Student: How does a binder grip a surface where exposed hydrophobic side chains lie among charged ones? That is the problem posed by the strands and loops of this site on a lipoprotein.

The target sequence: MKTIMMFFLILFANSCYSGEEHKSTPLGEAAINIPVKWKVNKKNDCLIMRAEHVNASDYLKLCRNSSSEESEESEESDYFTMNDRGEWEAVTDGIPVLADINVTSKFTGMSAVISCKYEDDAGYHSEQCFQAEINLPKKINFIFTGRGDPSLFNYYKSIYLSFKVR

The starting minibinder, which meets it with two helices: NPQLDAIVAEKTAFNKALAAGFREDLAEIRARTGEGSPEEEERIEALRKRYYRRSKKHYRASQELVLEVEENQ

Tutor: It has to cover the greasy parts while giving polar groups partners or access to water. Every structure and outcome here reflects a model's prediction of the interface rather than an experiment.

Student: The first round is Lys11Ile. In binder helix 1, the lysine lies against target Val103 and Thr108, hydrogen bonding to the latter.

Tutor: Predicted binding is about the same, so the start remains our reference, the best design so far. Isoleucine keeps only the Val103 contact, suggesting that the hydrogen bond is dispensable.

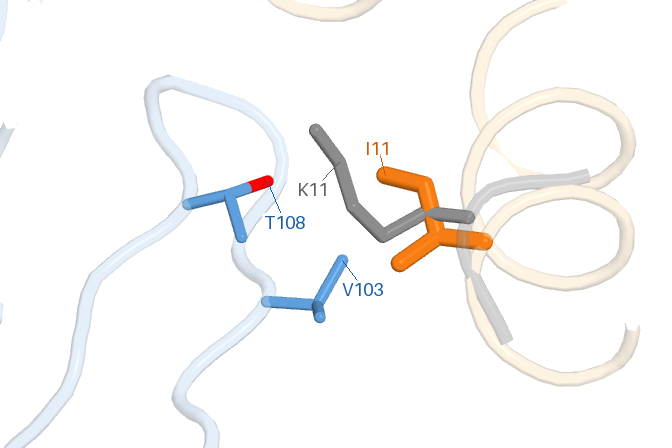
Lys11Ile near target Val103 and Thr108, with the old side chain gray, the new one orange and target residues blue. Each close-up shows one of several predicted models, with close polar atoms joined by dashes; only those that persist from model to model count as bonds in the text.

Student: What about Arg53Pro, in helix 2? That arginine has no steady contact with the target.

Tutor: It is predicted to bind worse, with no reliable placement on the target. Proline lacks a backbone amide hydrogen and probably disrupts the helix carrying nearby interface residues.

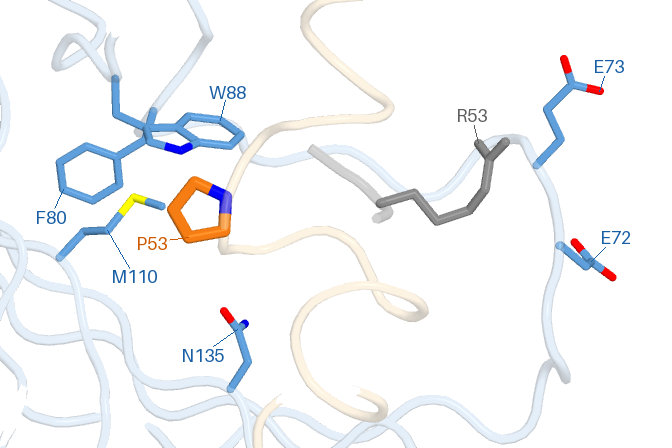
Arg53Pro laid onto the reference's pose, near target Glu73, Trp88 and Asn135.

Student: Binder Arg60 pairs with target Glu75, hydrogen bonds to Asn141 and the Leu136 backbone, and touches Pro137 and its neighbors. How does Arg60His fare?

Tutor: The two are level by the score. Histidine keeps the backbone bond and touches target Leu136 and Pro137, while binder Lys49 switches its salt bridge from target Glu76 to Glu75.

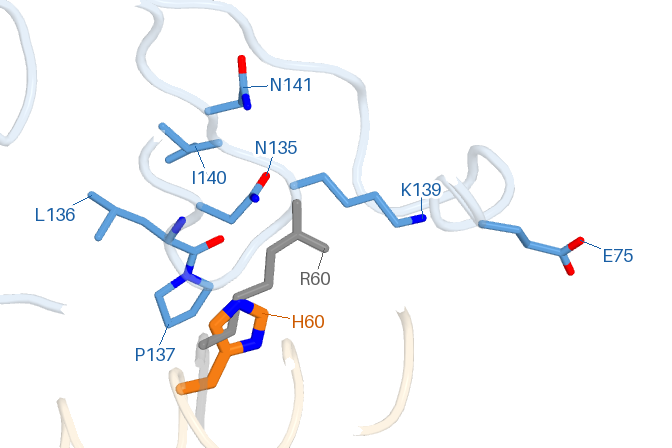
Arg60His with target Glu75, Leu136, Pro137 and Asn141.

Student: And Arg60Asp, reversing that same arginine's charge?

Tutor: Again, predicted binding hardly moves. Aspartate touches only target Pro137, and binder Tyr52 loses its hydrogen bond to target Glu133. The arginine's extensive network apparently contributes little overall.

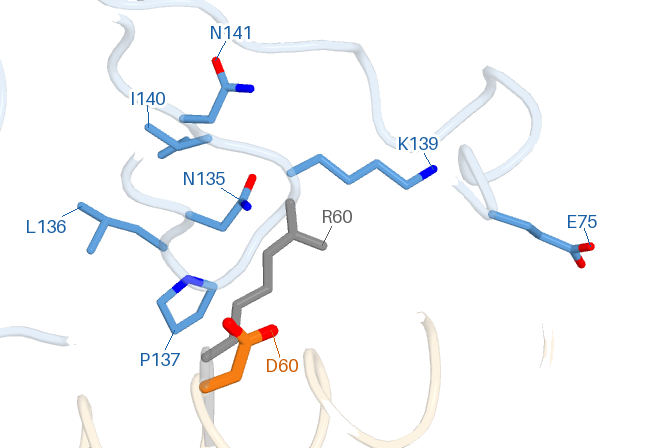
Arg60Asp with target Glu75, Pro137 and Lys139.

Student: Glu70Asn replaces a helix 2 residue that forms a salt bridge with target Lys106.

Tutor: The score treats them alike. Asparagine only grazes target Ser105 and Lys106, so the bridge may be worth little, as is common when water competes for the charges.

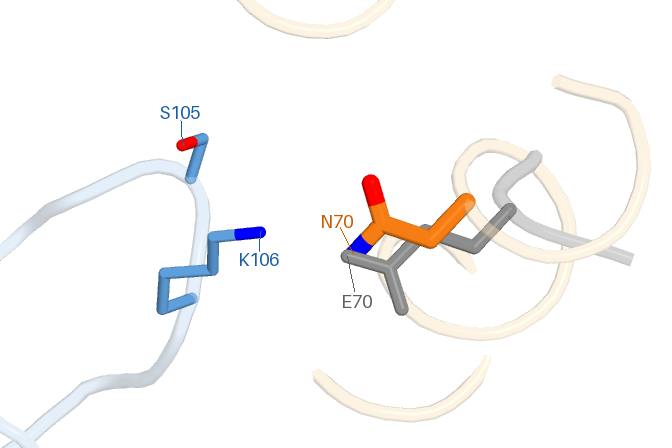
Glu70Asn beside target Ser105 and Lys106.

Student: What does Arg48Glu do? This helix 2 arginine pairs with target Asp84 and hydrogen bonds to the Met82 backbone.

Tutor: The variant is inferior by the score, and its position on the target is uncertain. Glutamate cannot donate that hydrogen bond and would probably repel Asp84.

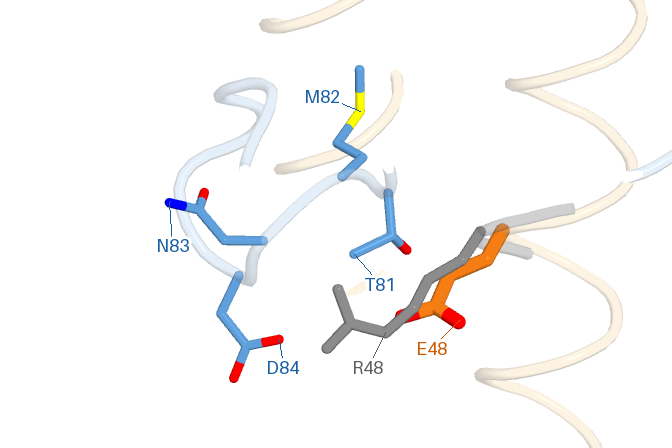
Arg48Glu laid onto the reference's pose, near target Met82 and Asp84.

Student: In helix 1, Phe22 covers target Met82, Asn83, Asp84 and Gly86. What happens with Phe22Gln?

Tutor: It is expected to bind worse. No convincing arrangement of the complex emerges, perhaps because a flexible amide cannot replace the ring's broad nonpolar face.

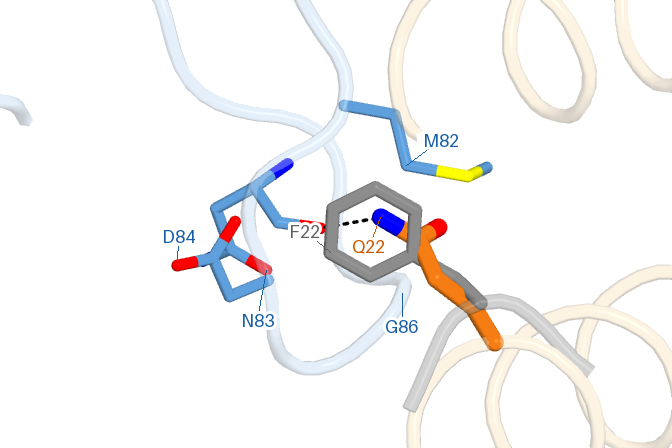
Phe22Gln with target Met82, Asn83, Asp84 and Gly86.

Student: Arg50Glu reverses a helix 2 charge that has no steady partner on the target.

Tutor: This one is predicted to bind better and becomes the reference. Glutamate has no steady partner either, so contacts don't explain the gain. A change in the binder's internal charge balance is one possibility.

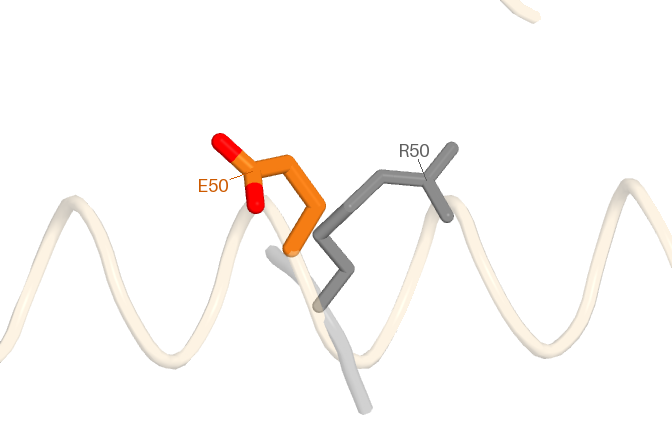
Arg50Glu, with no target residue close enough to draw.

Student: With Glu50 carried forward, how about Lys11Phe, at the lysine touching target Val103 and Thr108?

Tutor: By the score it is inferior, and it finds no dependable binding position. Since isoleucine is tolerated, the ring's bulk or shape is a likelier cause than the missing charge.

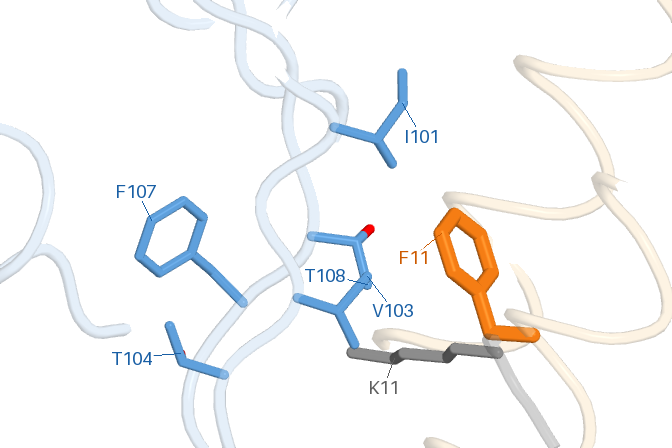
Lys11Phe among target Val103, Phe107 and Thr108.

Student: Leu4Glu puts an acid early in helix 1, where leucine rests on target Ser105.

Tutor: Predicted binding is essentially unchanged. Glutamate keeps that contact and adds a salt bridge to target Lys106, whose benefit may be offset by the cost of shedding water.

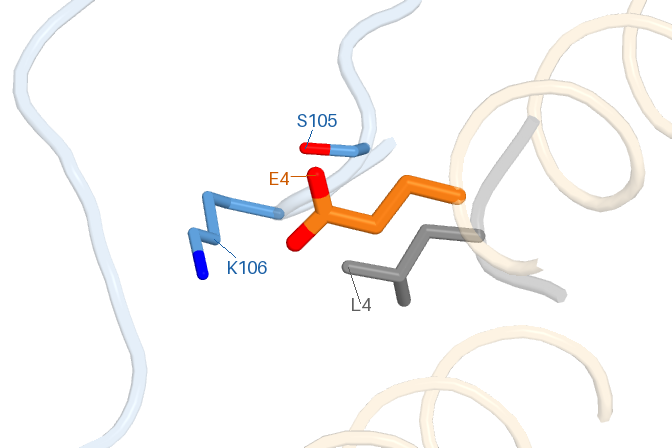
Leu4Glu beside target Ser105 and Lys106.

Student: And Glu70Asp, shortening the binder acid that pairs with target Lys106?

Tutor: It comes out even by the score. The bridge survives, and binder Val66 now touches that lysine too. With asparagine also tolerated, position 70 looks permissive.

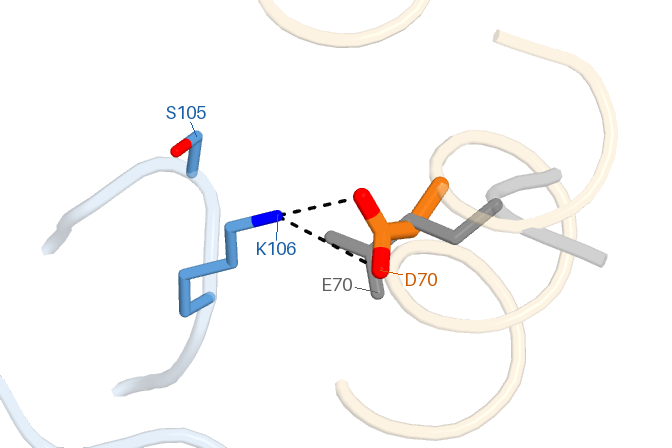
Glu70Asp beside target Ser105 and Lys106.

Student: In helix 2, Ser55 only brushes target Trp88. What comes of Ser55Tyr?

Tutor: The variant is predicted to bind far better and takes over as the reference. Tyrosine lies against target Trp88 and Met110, probably covering hydrophobic surface that serine leaves open. Binder Lys11 also gains a hydrogen bond to the backbone of target Phe107.

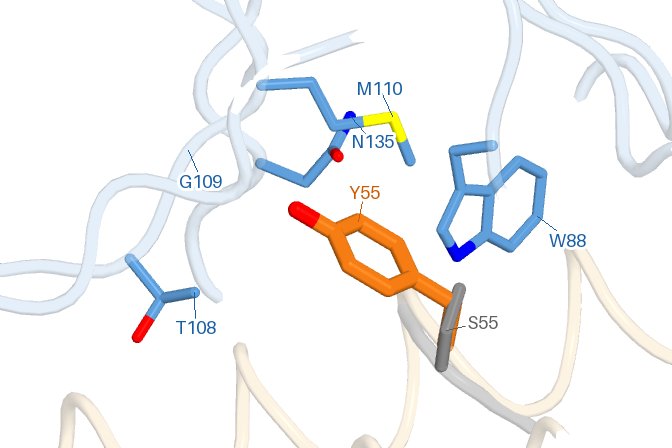
Ser55Tyr with target Trp88, Thr108 and Met110.

Student: Further along that helix, Glu64 touches target Pro137. How does Glu64Trp compare?

Tutor: It is inferior by the score. Tryptophan still touches Pro137, but binder Gln63 loses its contact with target Val165, and binder Gln63 and Lys11 each lose a hydrogen bond to the target backbone. The large ring may nudge the helices out of place.

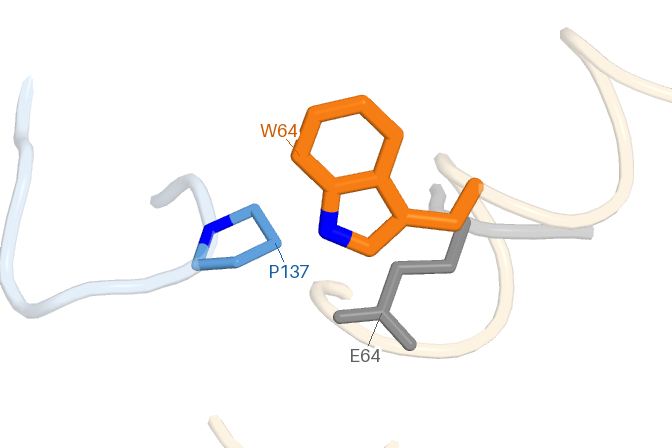
Glu64Trp beside target Pro137.

Student: Arg23His changes a helix 1 arginine that lies along target Arg85 and hydrogen bonds to its backbone.

Tutor: Predicted binding is far worse. Histidine merely skims target Asp84 and Arg85, apparently too short to reproduce the bond or the packing.

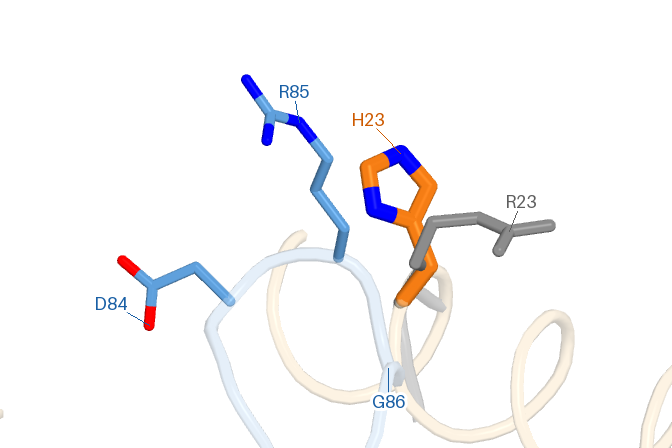
Arg23His with target Asp84, Arg85 and Gly86.

Student: One turn away, binder Leu26 rests against target Asp84. What about Leu26Ala?

Tutor: That mutation is predicted to bind worse. Alanine makes no lasting target contact, and binder Gln63 slips off target Leu136. Leucine may help by sheltering the salt bridges around target Asp84.

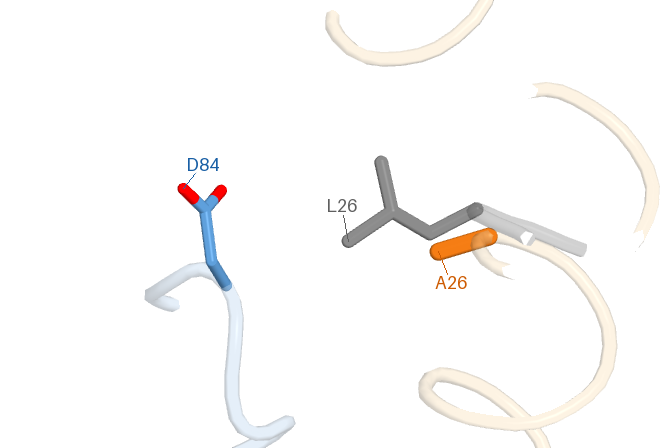
Leu26Ala beside target Asp84.

Student: Tyr59Ala trims a helix 2 side chain that sits on target Thr108.

Tutor: It is superior by the score and becomes the reference. Alanine still touches Thr108, which binder Tyr55 now reaches too. Binder Asn15 meets target Ile101, although binder Phe22 loses some contacts. Removing one ring plausibly lets its neighbor at 55 settle closer.

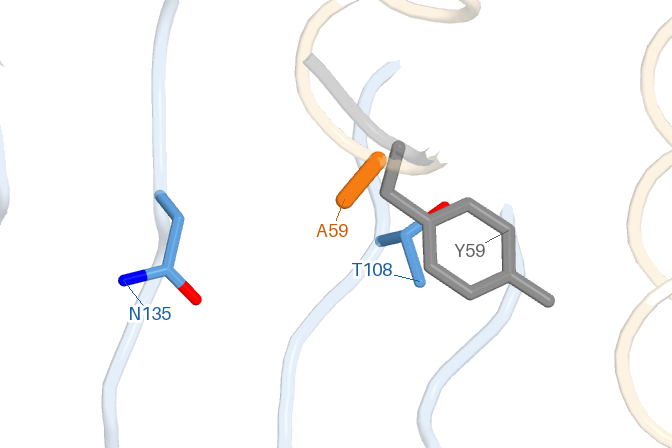
Tyr59Ala with target Thr108 and Asn135.

Student: What of Lys49His? In this reference, the helix 2 lysine scarcely reaches target Glu76.

Tutor: It is predicted to bind about as well, so lysine stays. Histidine hydrogen bonds to target Asp78, perhaps trading one marginal polar contact for another.

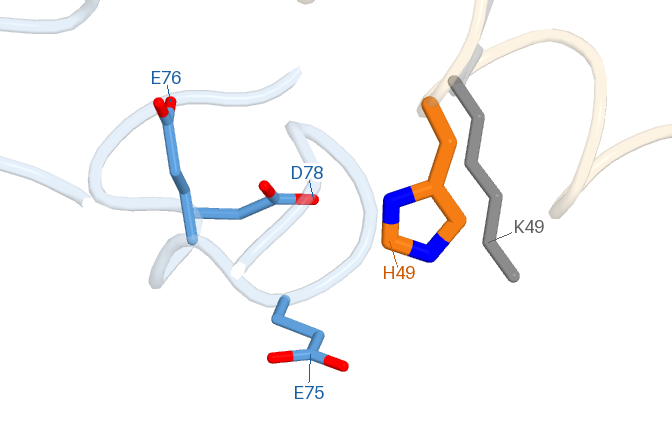
Lys49His near target Glu75, Glu76 and Asp78.

Student: And Arg30Leu, at the helix 1 arginine forming a salt bridge with target Asp84?

Tutor: The score shows no real difference, and the reference stands. Leucine has no steady target contact. Binder Arg48 also pairs with Asp84, which may make the bridge from position 30 redundant.

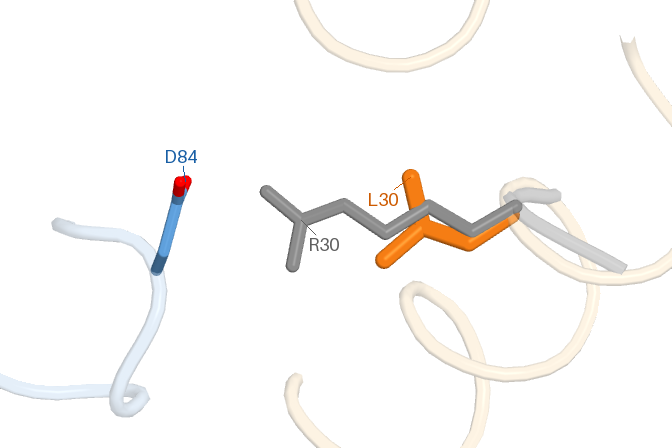
Arg30Leu beside target Asp84.

Student: Which design ranks highest overall?

Tutor: Arg50Glu/Ser55Tyr/Tyr59Ala, which is predicted to bind far better than the start and has a confidently modelled interface.

Its sequence: NPQLDAIVAEKTAFNKALAAGFREDLAEIRARTGEGSPEEEERIEALRKEYYRRYKKHARASQELVLEVEENQ

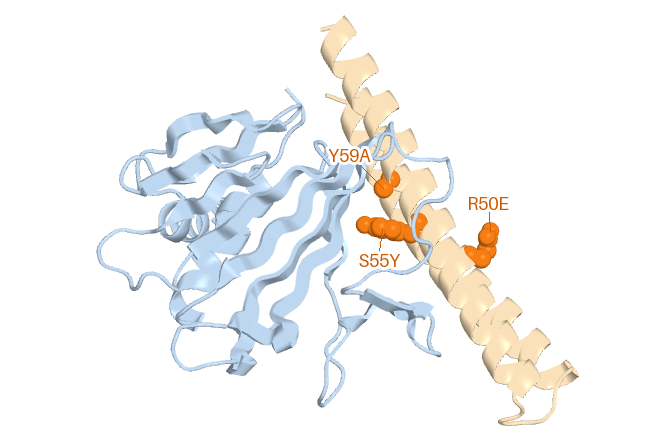
The final complex, with the target pale blue, the binder pale orange and the Arg50Glu/Ser55Tyr/Tyr59Ala side chains as orange spheres.

Student: So what does this target want from a binder?

Tutor: The predictions favor tyrosine at binder position 55, over target Trp88 and Met110, with a small residue beside it at 59. Along target Met82 to Gly86, they favor an aromatic ring at binder position 22, leucine's bulk at 26, and arginines at 23 and 48, reaching the target's Arg85 backbone and Asp84 respectively. Glutamate is preferred to arginine at binder position 50, despite making no steady contact.

Binder positions 4, 30, 49, 60 and 70 tolerate the mutations tried, so a modelled salt bridge alone says little about importance. The predictions argue against proline within helix 2, bulky rings at 11 or 64, an acid at 48 and, especially, histidine in place of the long arginine at 23.